Shaping a nanobody against a winged helix-turn-helix domain

An arginine near the end of a helix stands out at this site, among small residues, lysines and short loops. The target is a winged helix-turn-helix domain-containing protein from Desulfosarcina, possibly just one domain of it, and the binder is a 112-residue nanobody. Every structure and binding effect described here is computed, not measured.

Target sequence: MQSEPDKKIALKQLRQERRQSIKKATAAMKAQRKTIKAIEASLSNGAATVPEIAVRAGIPTDEALWFIATMKKYGQVVEEGKDGGYYRYTSIHAEAEDKKTGDRP

Starting nanobody: EVQLVESGGGLVQAGGSLRLSCVASGISISSDTMAWYRQPPGNERDWVATITPTTIYYADSVKGRFTVSRDNAKNTLYLQMNSLEPEDTATYYCWDTDNAIWGQGTLVTVSS

Numbering runs sequentially along each chain, without an antibody scheme. Each step makes replacements in the working design, the best nanobody so far.

At the start, the binder's framework residues Tyr37 and Trp102 rest on target Ala41, and Tyr37 hydrogen-bonds to the backbone of target Ser42. Binder residues 44 to 46 meet the target's Ser44 and Asn45 loop, while Trp47 lies against target Val55 and Arg56. The binder's CDR2 loop also reaches that pair, and its CDR3 faces the helix carrying target Lys34, Lys37 and Ala38.

Does the variant with T33N and N99D show enhanced predicted affinity over the starting design? No, it is greatly diminished. Binder Thr33 in CDR1 originally grazes target Ala57 and Gly58, and Asn99 in CDR3 grazes target Lys34. The variant cannot be placed reliably on the target, and such slight original contacts do not explain why.

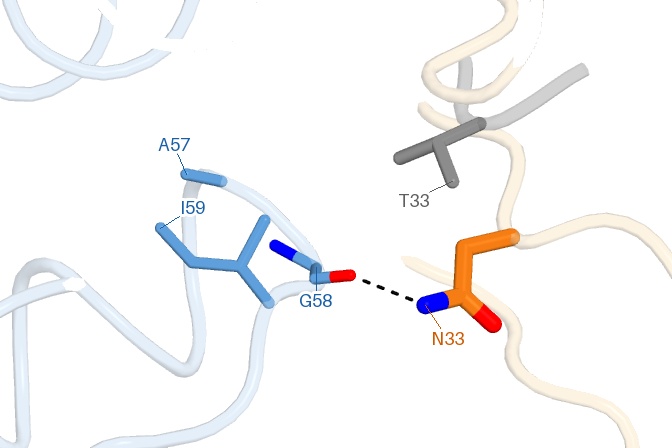
T33N near target Ala57, Gly58 and Ile59, with the old side chain gray, the new one orange and target residues blue. Only one of the repeated predictions is pictured each time, with dashes for its possible hydrogen bonds; the discussion ignores those that don't recur across predictions.

Do Y57M, W95Q and N99Y leave the modelled binding better or worse? Far worse, with no dependable arrangement of the complex. Before the change, binder Tyr57 in CDR2 leans on target Val55, and Trp95 in CDR3 covers target Lys37 and Ala38. Giving up both aromatic rings may cost nonpolar contact, though the bulkier residue at 99 could also contribute.

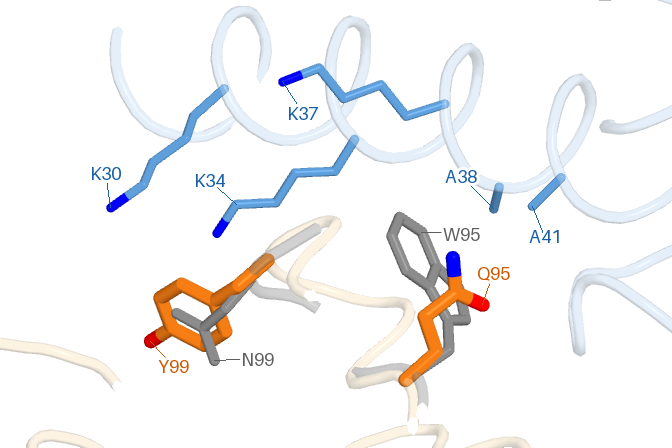
W95Q and N99Y overlaid on the earlier pose, near target Lys34, Lys37 and Ala38.

Is the variant with T33I, Y57R and T97G predicted to lose or gain affinity? It loses a great deal, and its position on the target becomes uncertain. Arginine brings a charge to where binder Tyr57 meets target Val55. Glycine may loosen CDR3 where Thr97 brushes target Lys34, Ala38 and Ala57. Neither effect can be separated from that of binder Ile33.

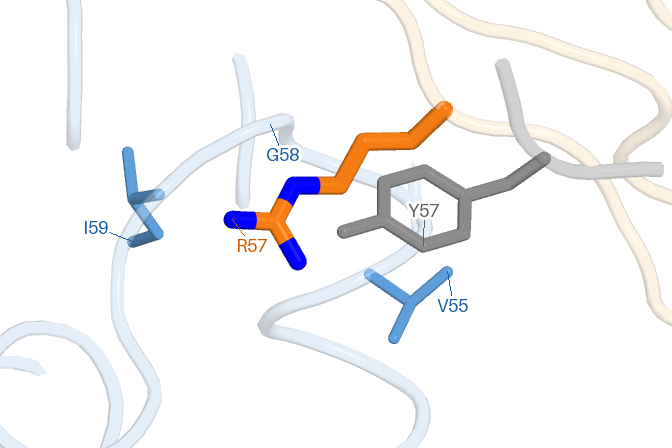
Y57R beside target Val55, Gly58 and Ile59.

Do T50G, Y57R and A100V enhance the computed affinity? No, it falls sharply, and no trustworthy complex emerges. Binder Thr50 in CDR2 hydrogen-bonds to the backbone of target Arg56, using a hydroxyl that glycine lacks. Valine adds bulk where binder Ala100 in CDR3 meets target Lys34 and Lys37. Either change, or the arginine at 57, could be responsible.

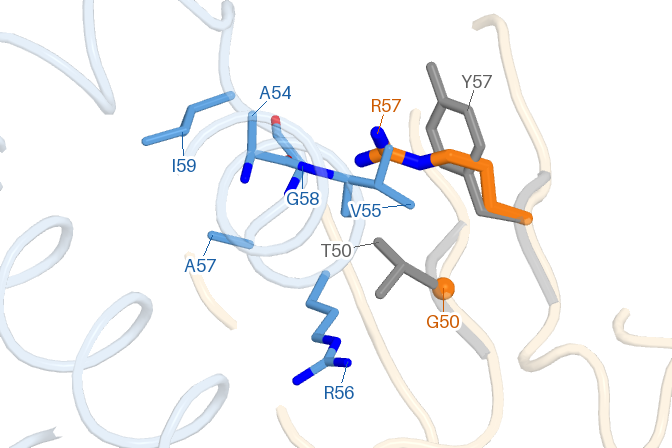
Y57R and T50G overlaid on the earlier pose, near target Val55, Arg56 and Gly58.

Is binding expected to be better or worse with W95F and N99T? Better, and this becomes the working design. Binder Phe95 keeps the tryptophan's contact with target Ala38 but gives up Lys37, while Thr99 skims target Lys34 as the asparagine does. The backbone hydrogen bond from binder Asp98 to target Lys34 disappears. A smaller ring may sit more comfortably against the helix, but the contacts alone do not account for the gain.

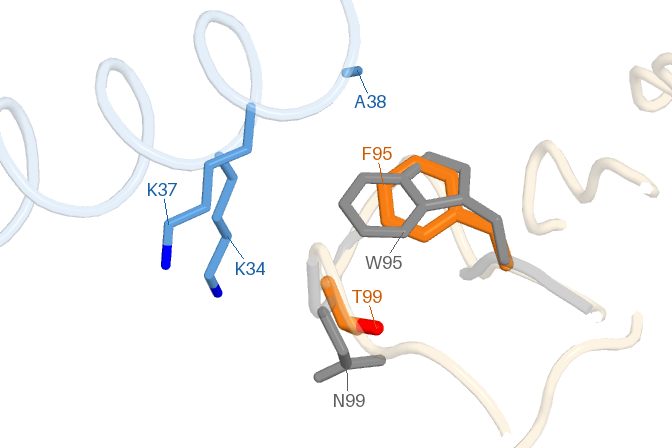
W95F and N99T facing target Lys34, Lys37 and Ala38.

Do Y57N, T97N and D98T bring a predicted loss or gain of affinity? A gain, and all three are carried forward. Where binder Thr97 simply rests on target Ala57, Asn97 also reaches Ala38 and hydrogen-bonds to the backbone of Arg56 and Ala57. Binder Asn57 stays against target Val55, position 98 remains marginal near target Lys34, and binder Thr52 settles onto target Gly58.

Carbonyl groups at a helix end often lack partners, and an asparagine amide can supply one. That makes binder Asn97 a plausible source of the gain, although it is not tested alone.

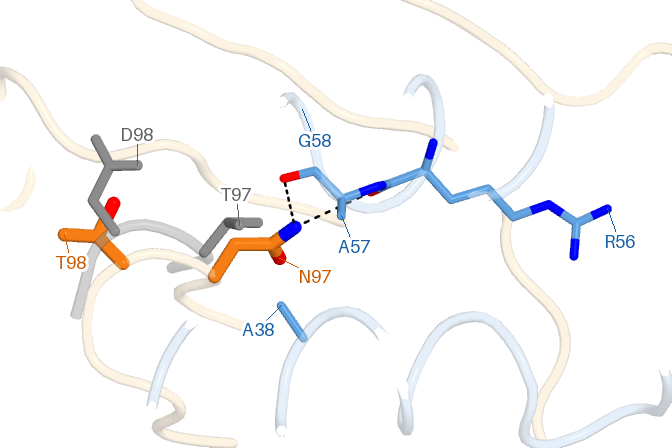
T97N and D98T near target Ala38, Arg56, Ala57 and Gly58.

Does the variant with T52G, N97M and A100E show enhanced modelled affinity over the working design? No, it is much diminished, with no reliable placement. Glycine removes the binder side chain lying on target Gly58, and methionine cannot reproduce the hydrogen bonds of binder Asn97. Glutamate at 100 might seem suited to target Lys34 and Lys37, but any benefit fails to rescue the combination.

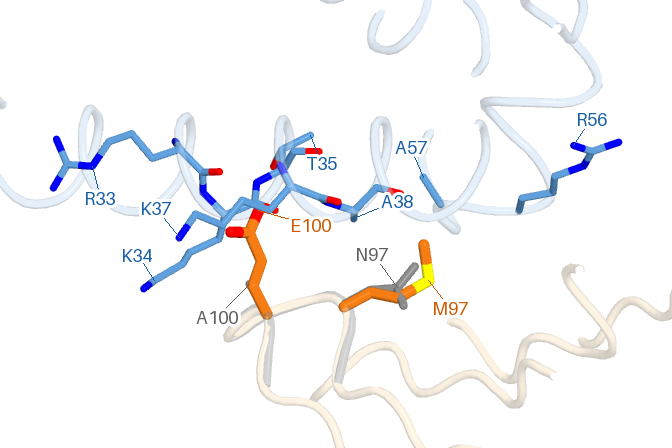
N97M and A100E overlaid on the earlier pose, near target Lys34, Lys37, Arg56 and Ala57.

Does T33N alone leave predicted binding better or worse? Better, and it joins the working design. In place of the threonine's glancing contact, binder Asn33 lies against target Gly58 and hydrogen-bonds to its backbone, which glycine leaves accessible. This appears to outweigh the loss of the bond between binder Asn97 and target Ala57. The same replacement appears in the first step, so that poor result may reflect N99D or the different surrounding residues.

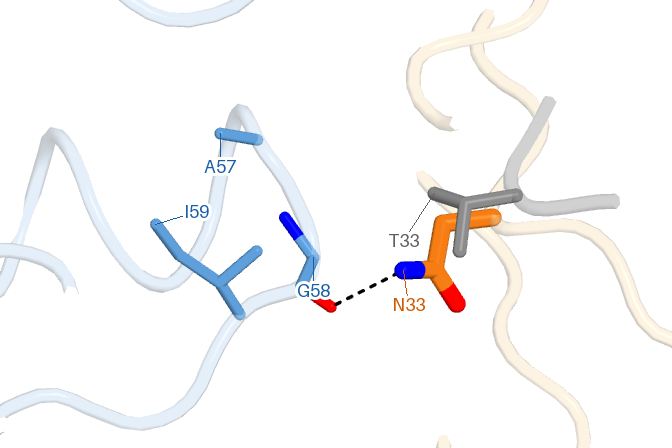
T33N beside target Ala57, Gly58 and Ile59.

Is the variant with T52S and T99S expected to lose or gain affinity? Neither, as it comes out about equal, and the working design stays. Binder Ser52 loses the threonine's steady contact with target Gly58, while Ser99 still only brushes target Lys34. The two missing methyl groups seem to matter little.

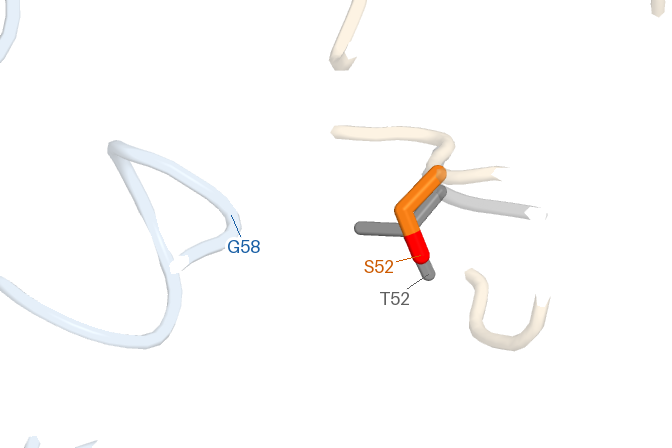
T52S next to target Gly58.

Does N97W enhance the predicted affinity? No, it drops steeply, and the complex can no longer be modelled with confidence. Binder Asn97 fits between target Ala38 and Ala57 while bonding to the Arg56 backbone. Tryptophan is probably too large for that space and unable to make the same bond. As the only replacement, it shows directly that this position is sensitive.

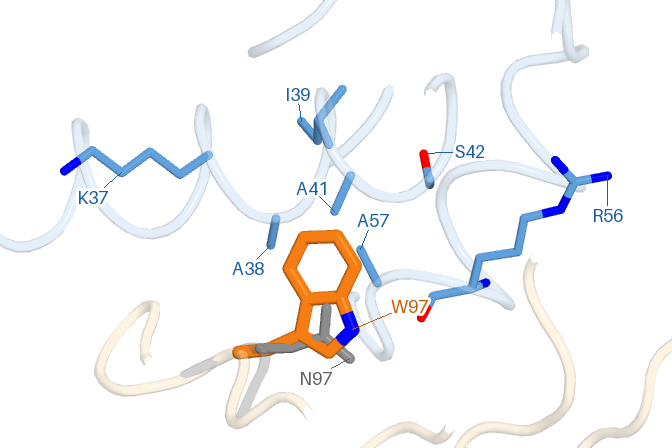
N97W overlaid on the earlier pose, among target Ala38, Ala41, Arg56 and Ala57.

Do T50V, N97G and T98N leave computed binding better or worse? Far worse, with the binder's placement unresolved. Binder Thr50 and Asn97 both hydrogen-bond to the backbone of target Arg56, and neither valine nor glycine has a side chain that can. That loss is a likelier cause than the change at 98, which only skirts target Lys34.

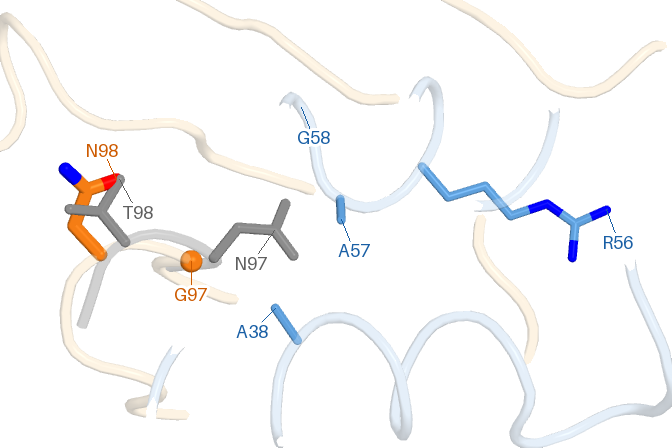
N97G and T98N overlaid on the earlier pose, near target Ala38, Arg56 and Ala57.

With A35S, T50N and F95D, is affinity predicted to be lost or gained? Much is lost, and no convincing complex forms in the model. Binder Ala35 has no lasting target contact to begin with. Aspartate puts a charge where binder Phe95 now covers target Ala38 and Ala41, probably a poor match for their methyl groups. Asparagine at 50 may also miss the threonine's bond to target Arg56.

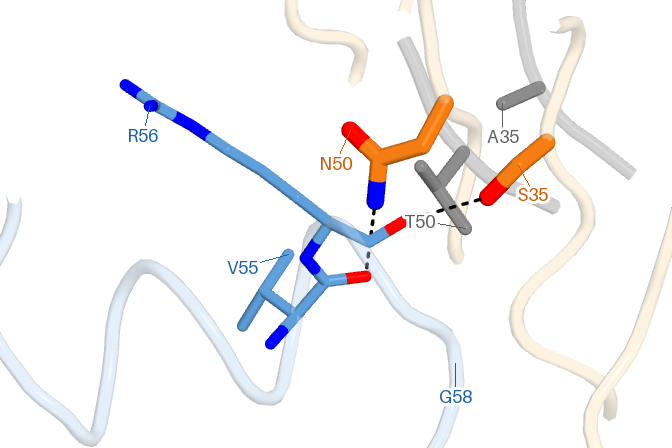
T50N and A35S near target Val55, Arg56 and Gly58.

Does the variant with N33I, T52L and N97D show enhanced affinity in the prediction? No, it is greatly diminished and has no dependable pose. Isoleucine cannot make the side-chain bond from binder Asn33 to target Gly58, and leucine adds bulk by that same glycine. Aspartate resembles binder Asn97 in shape but cannot normally donate a hydrogen bond, so it may clash with the target's backbone carbonyls.

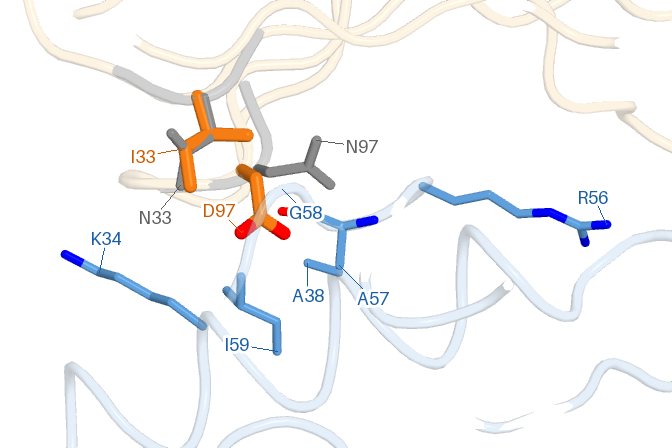
N97D and N33I overlaid on the earlier pose, near target Arg56, Ala57 and Gly58.

Is modelled binding better or worse with N57R and N97L? Far worse, though here the contacts can still be compared. Binder Arg57 stays against target Val55, and Leu97 keeps touching target Ala38 and Ala57 but loses the bond to Arg56. Binder Asn33 loses its close fit to target Gly58, and Tyr37 loses its fit to target Ser42 while gaining a bond to the Ala41 backbone. Filling the space at 97 seems insufficient without a polar group, though the arginine may share responsibility.

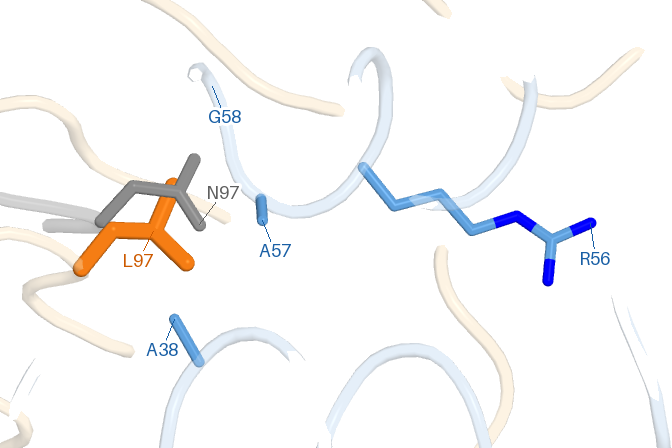
N97L among target Ala38, Arg56, Ala57 and Gly58.

Do F95W, N97A and A100Q lose or gain computed affinity? They lose heavily, leaving the binding arrangement in doubt. Alanine removes the bond from binder Asn97 to target Arg56. The other two replacements enlarge binder side chains facing target Ala38 and Ala41, and Lys34 and Lys37, respectively. The starting design accommodates Trp95, so that ring alone is an unlikely explanation.

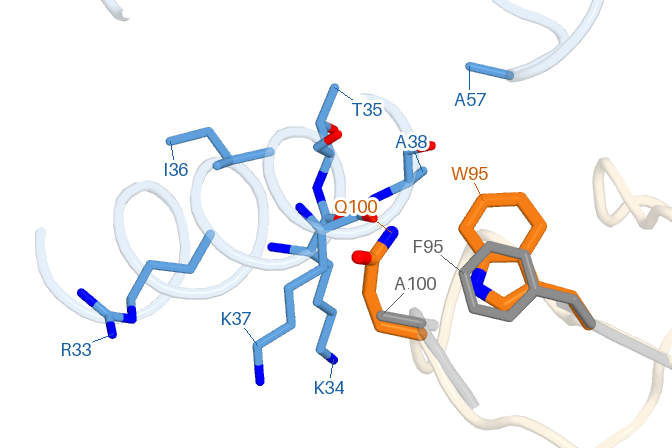
A100Q and F95W overlaid on the earlier pose, near target Lys34, Lys37 and Ala38.

Do N33K and N97W enhance the expected affinity? No, it is far lower, again without a credible placement. The binder gives up the asparagines that bond to the backbone of target Gly58 and Arg56. Since N97W is so damaging alone, this step says little about lysine at 33.

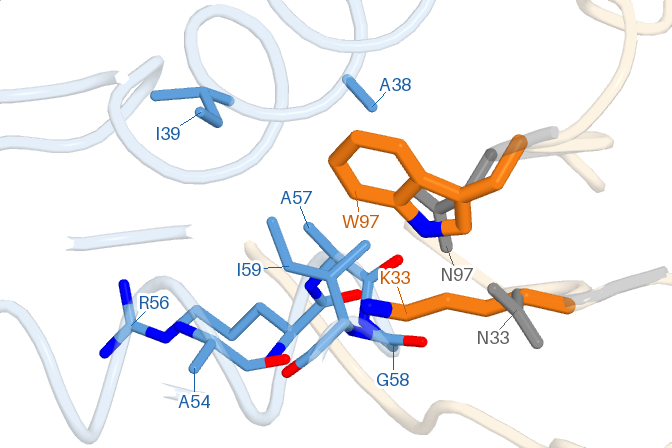
N97W and N33K overlaid on the earlier pose, near target Ala38, Arg56, Ala57 and Gly58.

Does A100D leave predicted binding better or worse? Worse, so the alanine stays. Binder Asp100 touches target Lys34 and Lys37 just as alanine does, with no new hydrogen bond or salt bridge. The contacts do not explain the decline, though shedding water from a carboxylate without finding a partner could be costly.

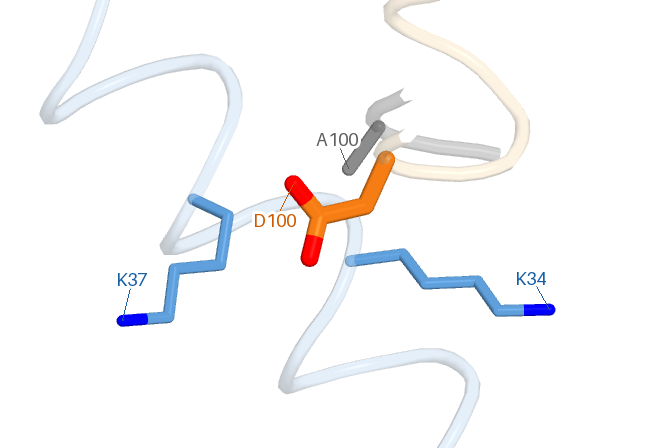
A100D beside target Lys34 and Lys37.

The best design overall is the one reached in the eighth step, carrying T33N, Y57N, W95F, T97N, D98T and N99T. It is predicted to bind far better than the start, with a confidently modelled interface.

Final nanobody: EVQLVESGGGLVQAGGSLRLSCVASGISISSDNMAWYRQPPGNERDWVATITPTTINYADSVKGRFTVSRDNAKNTLYLQMNSLEPEDTATYYCFDNTTAIWGQGTLVTVSS

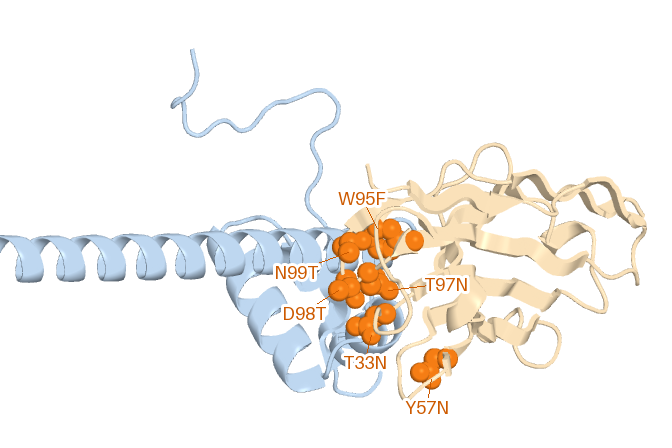
The final complex, with the target pale blue, the binder pale orange and side chains that differ from the start as orange spheres.

The predictions favor compact hydrogen-bond donors aimed at the target's backbone where its helix ends: binder Thr50 and Asn97 for target Arg56, and binder Asn33 for target Gly58. They favor aromatic cover over the nonpolar surface, with binder Phe95 on target Ala38 and Ala41. The framework residues Tyr37, Trp47, Trp102 and 44 to 46 complete the interface, though none is varied here.

Binder position 57 accepts asparagine against target Val55, positions 52 and 99 tolerate serine, and alanine suits 100. The clearest things to avoid are tryptophan at 97 and aspartate at 100, despite the target's nearby lysines. Nonpolar or acidic residues at 97, arginine at 57, polar residues at 95 and departures from Thr50 also fare badly in the predictions, but only in combinations, so those cautions are less certain.